# Fitting a nanobody to the surface of a cupin

A binder at this site must cover exposed hydrophobic side chains on β-strands while also accommodating the charged and polar groups around them. Burying the former is generally favourable, but taking water from the latter is costly unless they gain new partners. The target is a quercetin dioxygenase-like cupin family protein from Bacteroidota, and the binder is a nanobody. Every structure here is computed, and the binding outcomes are judged from those modelled interfaces without any measurement.

Target sequence: MKQSKEFLLHKEIAVETVGNGVTRQIFGYNSQILLAKITFEKGSIGDVHQHPHVQTSYIESGKFEVMINNSKQILEKGDGFFVPGDTDHGVVCLEAGVIIDTFTPAREDFLK

Starting nanobody: EVQLVESGGGLVQAGGSLRLSCVASGIGARMKALAWYRQPPGNERDWVATIFGTSTYYADSVKGRFTVSRDNAKNTLYLQMNSLEPEDTATYYCWDYDNAIWGQGTLVTVSS

In silico complex, binder last:
């Protein structure tokens, strides 16, 4: 697996459509870690059954209901959440916004 | 392959009610995460309501007037629309988040 540049300017990073009202930009990465910026429109869902990667996420803007296993919480700008490996989780976008996701190891499926 | 078919649209006077149905069929129809969107004439599709697991979510413009529900035995998503206004005139679509598929739409026209 390759690694990213050291400096990543958002205007130079490709925006990939990954769902209805959901886009993704891949920022810094190597084999050990990957950071992605996920942009959501109101009403969109980031529905992920589970993945082996450990994930930590930060709400940059907007409002989301986040489900982790059987627990749920409404999170907004400044809040975060943590997903252990192989744990069911999903998000519903209540107000348009951005979530910053970081994964370890890197989500190789995002890199083709 | 999953298919979604909406029905129940029609012409109704302001203040009236309609119930829309969206029948899901085919292998992979899970009924876990579904939504209603609407496209007013000459405009983009707007989110209306989402059902995700046991939770329901609504756009501000329809809260208190519209109710989304589901009947898993019939693989059917419903939208009960009350106190209809001319601004609710649109083609209504159902969306399956898991399968990334739209229905063909059903037209609702609200006249004064």

Numbering is sequential along each chain and follows no antibody scheme. Each trial alters the incumbent, the best design so far. Substituted residues always belong to the binder, and the residues they contact belong to the target.

## CDR3 and CDR1 beside the target's Ile45

Trial 1 puts asparagine in place of Tyr97, which hydrogen-bonds to the backbone of Gly43 and rests against Ser44 and Ile45. With this substitution, the nanobody is predicted to bind more strongly, and it becomes the incumbent. Asn97 still touches Ile45 and hydrogen-bonds to Asp47, while the binder's Ala33 now meets Ile45 too. A compact amide probably suits this partly polar spot better than a ring.

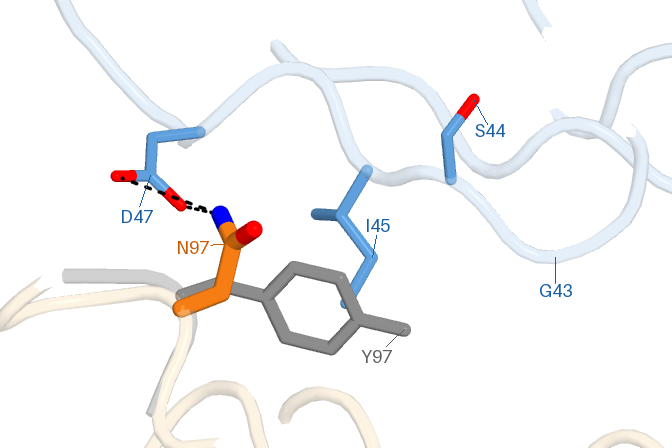
Asparagine (orange) in place of Tyr97 (gray), with target residues Gly43, Ser44, Ile45 and Asp47 in blue. These views use one predicted model apiece and draw its polar contacts as dashes; the text goes by what most predictions agree on, which may be fewer bonds.

Trial 2 puts tryptophan in place of Ala33, the new neighbour of Ile45. This greatly weakens predicted binding and is dropped. The variant cannot be placed reliably on the target, possibly because there is no room for an indole.

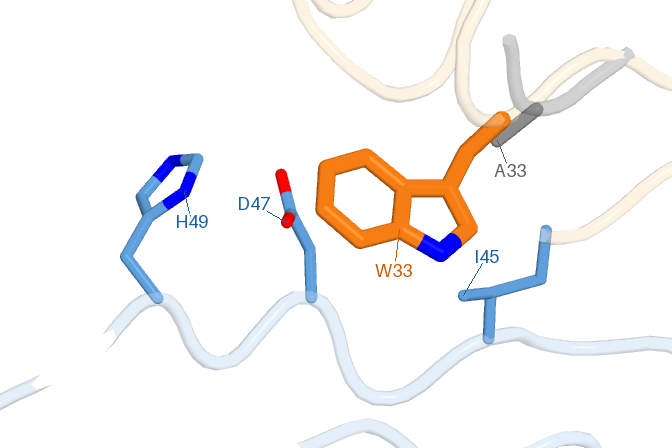
Tryptophan in place of Ala33, with the target's Ile45, Asp47 and His49.

Trial 3 puts threonine in place of Lys32, methionine in place of Asn97, tyrosine in place of Asp98 and leucine in place of Ala100. Lys32 grazes Val48, Asn97 contacts Ile45 and Asp47, Asp98 lies near the like-charged Asp47, and Ala100 has no steady partner. Following these substitutions, predicted binding is sharply reduced, so the incumbent stays. No dependable pose emerges, and no single substitution can be blamed.

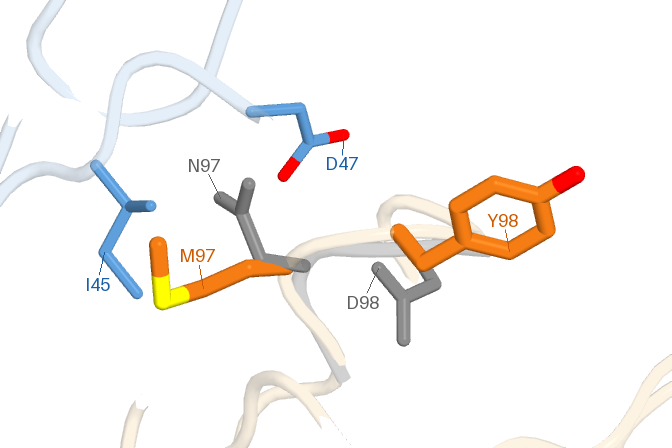
Methionine in place of Asn97 and tyrosine in place of Asp98, laid onto the earlier pose beside the target's Ile45 and Asp47.

## CDR3 near the target's Val18

Trial 4 tests leucine in place of the unengaged Ala100 on its own. So edited, the nanobody is expected to bind more strongly, and it takes over as incumbent. Leu100 brushes Val18 and Gly19. Elsewhere, the binder's Thr50 gains a hydrogen bond to the target's Gly43 backbone, and its Asp60 gains a salt bridge to Lys42. The longer side chain may help settle the whole pose.

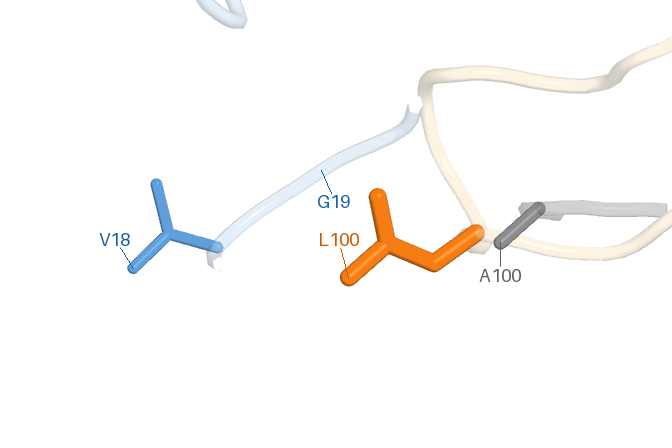
Leucine in place of Ala100, with the target's Val18 and Gly19.

Trial 5 puts valine in place of Leu100, with its light hold on Val18 and Gly19. The substitution weakens modelled binding, so leucine stays. Val100 has no steady contact, and the binder loses both the Asp60 salt bridge and a hydrogen bond that Asn97 by now makes to the target's Ile45 backbone. Like alanine, valine seems too short.

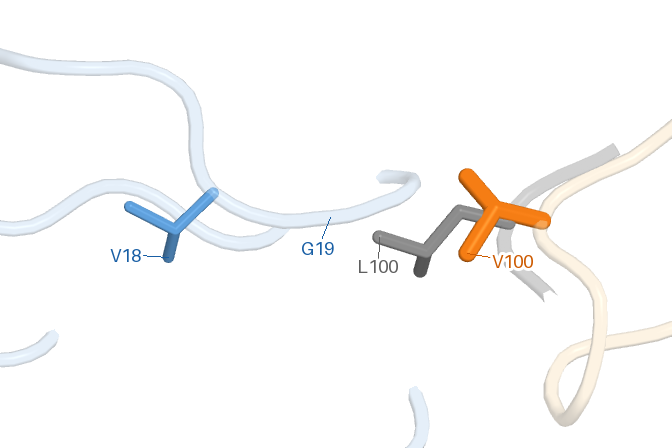
Valine in place of Leu100, with the target's Val18 and Gly19.

## CDR2 and its neighbours over the target's strands

Trial 6 puts asparagine in place of Lys32, leucine in place of Phe52 and histidine in place of Asp98. Lys32 now lacks a steady partner, Phe52 covers Ile45, Met67, Gly90 and Val92, and Asp98 remains near Asp47. After these changes, predicted binding is reduced, and the incumbent stands. Asn32 skims Val48 and His98 hydrogen-bonds to Asp47, but Leu52 gives up Met67 and Gly90 for Val48. The binder's Thr50 and Asp60 also lose their polar links, which may outweigh the gains.

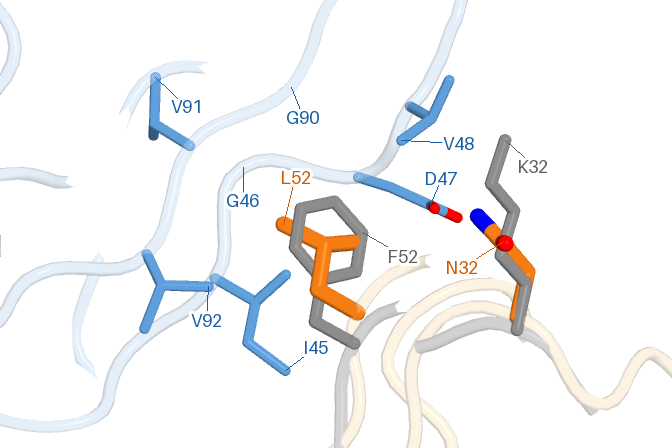
Leucine in place of Phe52 and asparagine in place of Lys32, with target residues including Ile45, Val48 and Val92.

Trial 7 again puts asparagine in place of Lys32 and leucine in place of Phe52, adding glutamate in place of the unengaged Thr54 and asparagine in place of Asp98, the neighbour of Asp47. This variant is predicted to bind less strongly and is set aside. Leu52 meets Ile45, Val48, Val91 and Val92, and both Asn97 and Asn98 hydrogen-bond to Asp47, while Asn32 and Glu54 find no partner. The same Thr50 and Asp60 links vanish and Ala33 leaves Ile45, suggesting a poorer overall fit.

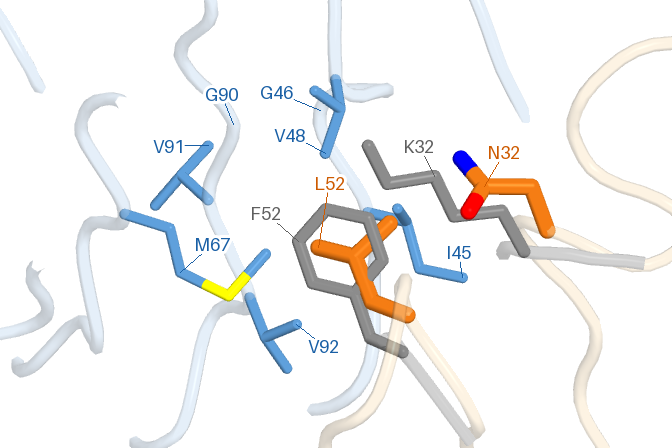
Leucine in place of Phe52 and asparagine in place of Lys32, with target residues including Ile45, Met67, Val91 and Val92.

Trial 8 puts leucine in place of Phe52 on the hydrophobic patch, histidine in place of Asp98 near Asp47, and arginine in place of Gly53, which touches nothing steadily. The combination weakens predicted binding and is not kept. Leu52 contacts Ile45, Val48, Met67 and Val92, Arg53 leans on Val48 and forms a salt bridge with Asp88, and His98 just reaches Asp47. These reasonable contacts do not explain the decline.

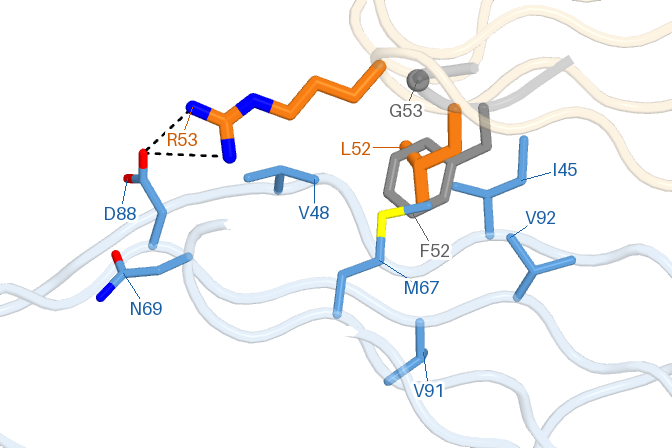
Leucine in place of Phe52 and arginine in place of Gly53, with target residues including Ile45, Val48, Met67 and Asp88.

Trial 9 puts methionine in place of Leu34 and leucine in place of both Thr50 and Tyr57. Leu34 grazes Ile45, while Thr50 touches it and bonds to the Gly43 backbone. Tyr57 hydrogen-bonds to Glu65 and lies over Val92 and Leu94. Following these substitutions, computed binding is reduced, and the incumbent remains. The pose shifts, leaving Met34 unengaged, Leu50 on Ile45 and Val92, and Leu57 against Glu65, Met67 and Lys72. The binder's Lys32 gains a salt bridge to Asp88, but its framework loses contacts with the target's Asn20 and Lys42. Removing the hydrogen-bonding hydroxyls may unseat the nanobody.

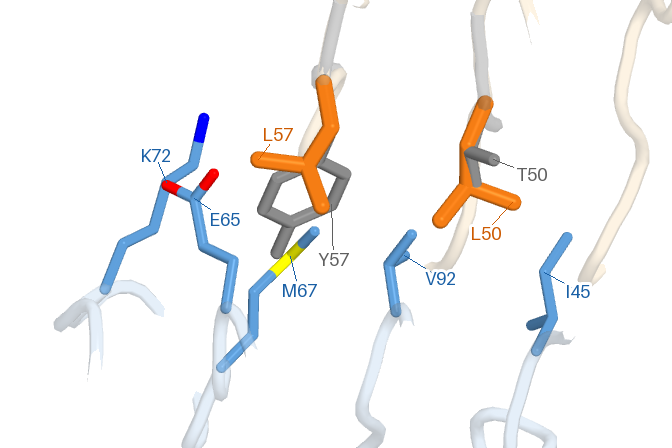
Leucine in place of Tyr57 and Thr50, with the old binder laid onto the new pose beside the target's Ile45, Glu65, Met67, Lys72 and Val92.

Trial 10 puts tryptophan in place of Tyr57, the partner of Glu65, Val92 and Leu94. Edited this way, the nanobody is expected to bind less strongly, so tyrosine stays. Trp57 keeps those partners, including a hydrogen bond to Glu65, and adds Met67. The contacts offer no clear cause.

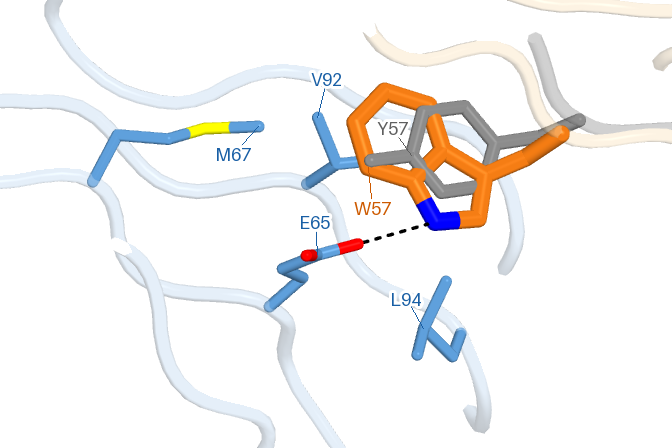
Tryptophan in place of Tyr57, with the target's Glu65, Met67, Val92 and Leu94.

Trial 11 puts aspartate in place of Ser55, which hydrogen-bonds to Lys72. This weakens predicted binding, and serine is retained. Asp55 forms a salt bridge with Lys72 but also sits near Glu65, whose repulsion plausibly outweighs the attraction.

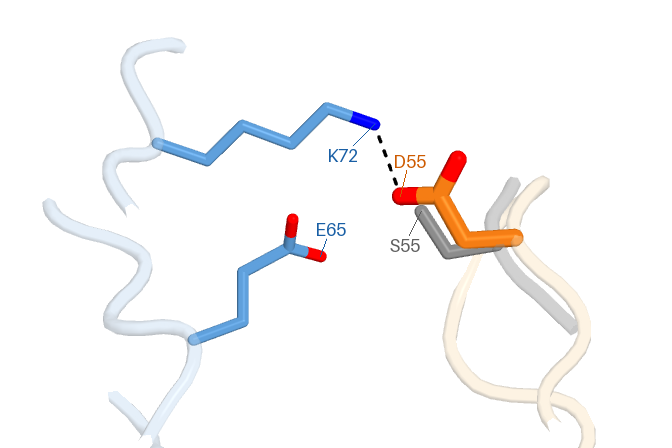
Aspartate in place of Ser55, with the target's Glu65 and Lys72.

Trial 12 puts glutamine in place of Phe52, which spans Ile45, Met67, Gly90 and Val92. After the substitution, modelled binding is reduced, leaving the incumbent in place. Gln52 touches only Val48, and although the binder's Asn97 bonds to Asp47, its Thr50 and Asp60 links are lost. An amide is probably a poor cover for this hydrophobic patch.

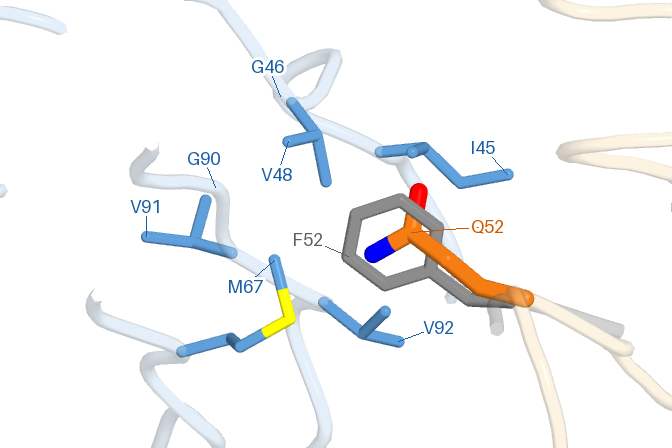
Glutamine in place of Phe52, with target residues including Ile45, Val48, Met67 and Val92.

## Around the target's Asp47 loop

Trial 13 puts histidine in place of Asn97, which lies against Ile45 and hydrogen-bonds to its backbone. With this substitution, the nanobody is predicted to bind far less strongly, so asparagine stays. His97 keeps both interactions and adds Val48, while the binder's Asp98 is no longer close to Asp47. These contacts do not account for the drop, though a ring may crowd the site, as the original tyrosine perhaps does.

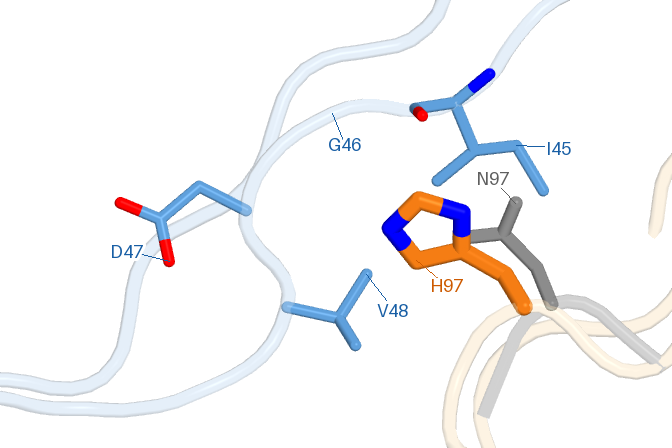
Histidine in place of Asn97, with the target's Ile45, Gly46, Asp47 and Val48.

Trial 14 puts asparagine in place of both Lys32 and Leu34, and arginine in place of Gly53. Of the old residues, only Leu34 has a contact, a faint one with Ile45. Together the substitutions strengthen predicted binding, giving a new incumbent. Asn32 hydrogen-bonds to Asp47, Asn34 still grazes Ile45, and Arg53 forms a salt bridge with Asp88. Pairing these acids probably helps, but the credit is shared, and Asn32 and Arg53 also appear in weaker variants.

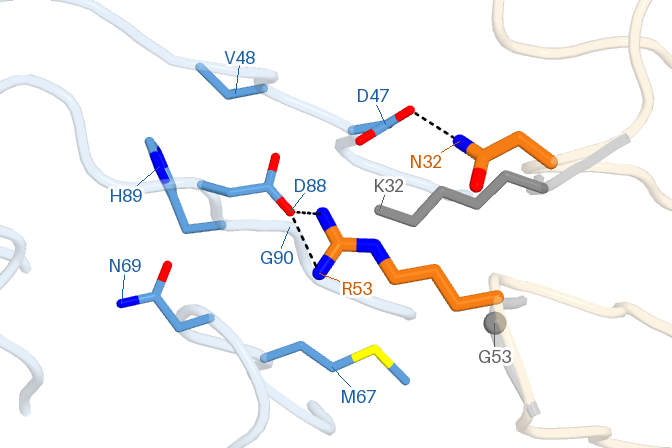
Arginine in place of Gly53 and asparagine in place of Lys32, with target residues including Asp47, Val48 and Asp88.

## Across the three binding loops

Trial 15 puts isoleucine in place of Arg30, arginine in place of Tyr57 and aspartate in place of Asn97. Arg30 is unengaged, Tyr57 contacts Glu65, Val92 and Leu94, and Asn97 bonds to the Ile45 backbone. Following these changes, expected binding is reduced, and none is kept. Ile30 finds no partner, Arg57 forms a salt bridge with Glu65 but leaves Val92, and the binder's Ser55 switches from Lys72 to Glu65. Asp97 touches Ile45 without the hydrogen bond, since a charged carboxylate cannot donate one. Either that loss or the thinner hydrophobic cover could be responsible.

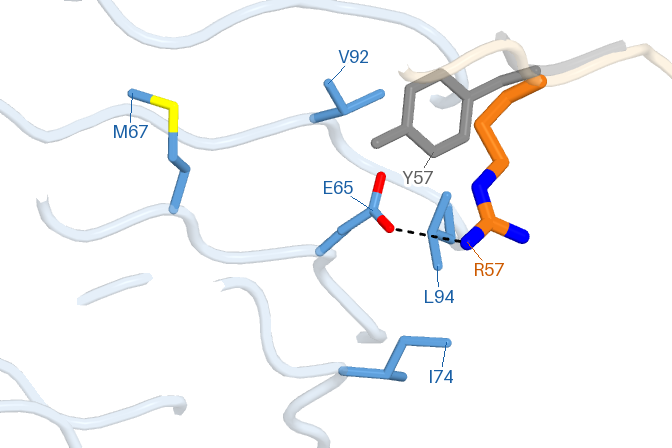
Arginine in place of Tyr57, with target residues including Glu65, Val92 and Leu94.

Trial 16 puts tyrosine in place of Arg30, which has no steady partner. This variant is predicted to bind about as strongly, and the incumbent stays. Tyr30 is equally unengaged, so the position appears to lie outside the interface.

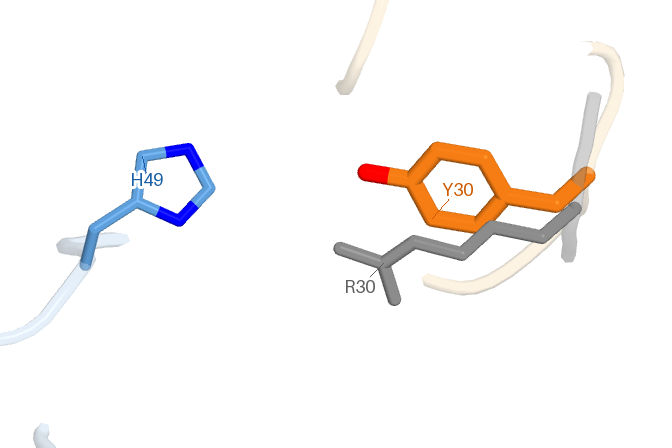
Tyrosine in place of Arg30, with the target's His49.

Trial 17 puts glycine in place of Ala33, leucine in place of Phe52, glutamate in place of Thr54 and histidine in place of Asp98. Ala33 touches Ile45, Phe52 covers the hydrophobic patch and Asp47, Thr54 is free, and Asp98 sits near Asp47. The set strengthens predicted binding and becomes the incumbent. Gly33 and His98 hydrogen-bond to Asp47 through their backbones, Leu52 spans Ile45, Val48, Met67, Val91 and Val92, and Glu54 stays free. The binder's Asn32 now bonds to the Val48 backbone, and its Thr50 reaches Val92. Smaller side chains may let the loops approach more closely, although no substitution is isolated. Leu52, Glu54 and His98 all occur in earlier, weaker variants, so their surroundings seem to matter.

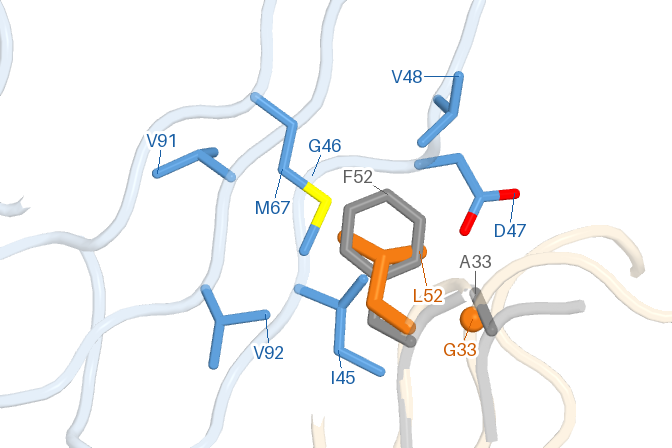
Leucine in place of Phe52 and glycine in place of Ala33, with target residues including Ile45, Asp47, Val48 and Val92.

Trial 18 puts histidine in place of Gly33, whose backbone bonds to Asp47. After this substitution, predicted binding is greatly reduced, so glycine stays. His33 touches Val48 and, like His98, hydrogen-bonds to Asp47. However, the binder's Asn32 loses its Asp47 contact and Val48 hydrogen bond, and Leu52 leaves Ile45. As with tryptophan, bulk here probably disrupts the close fit.

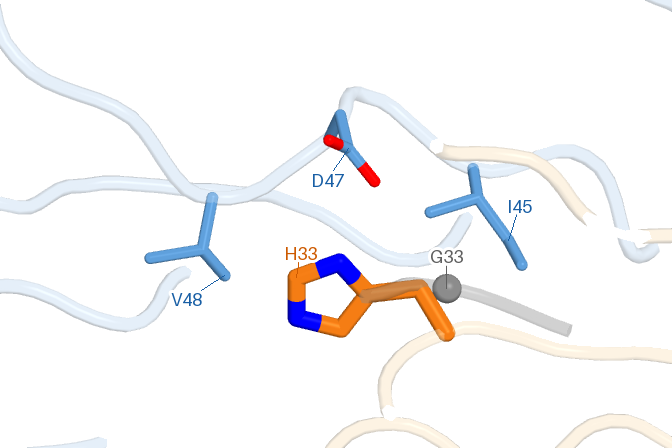
Histidine in place of Gly33, with the target's Ile45, Asp47 and Val48.

## The assembled interface

The best design is that of trial 17, which also carries the substitutions from trials 1, 4 and 14. Its interface is confidently modelled, and it is predicted to bind far more strongly than the starting nanobody.

Final nanobody: EVQLVESGGGLVQAGGSLRLSCVASGIGARMNGNAWYRQPPGNERDWVATILRESTYYADSVKGRFTVSRDNAKNTLYLQMNSLEPEDTATYYCWDNHNLIWGQGTLVTVSS

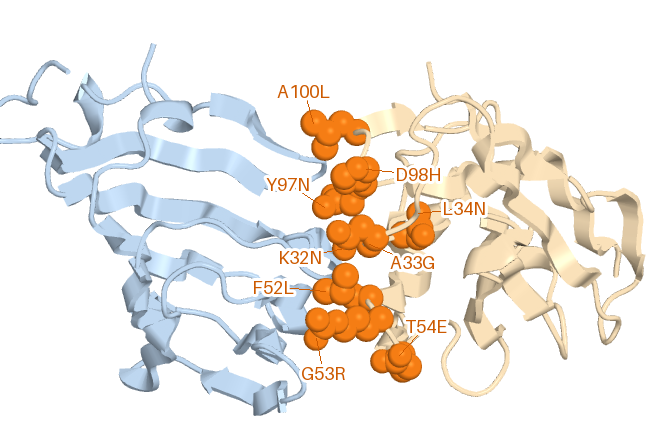
The final complex, with the target pale blue, the binder pale orange and side chains that differ from the start as orange spheres.

The predictions favor hydrophobic cover for the target's Ile45, Met67 and Val92, supplied at binder position 52 by phenylalanine or, in the right company, leucine. At 57 they favor tyrosine, which covers Val92 and Leu94 while hydrogen-bonding to Glu65. Around the target's Asp47 loop, they favor compact hydrogen-bond donors: asparagine at binder position 97 and, as parts of combinations, asparagine at 32, glycine at 33 and the backbone of His98.

At the edges, the favored design pairs the binder's Arg53 with the target's Asp88, Ser55 with Lys72, and Thr50 with the Gly43 backbone, and prefers leucine to shorter side chains at 100. Its framework residues Tyr37 and Trp102, along with Trp95 of CDR3, hold the target's Asn20, while Trp47 rests on Lys42 and Gly43, though none of these is varied. The predictions argue against rings at binder positions 33 and 97, glutamine at 52, a negative charge at 55 and the larger tryptophan at 57.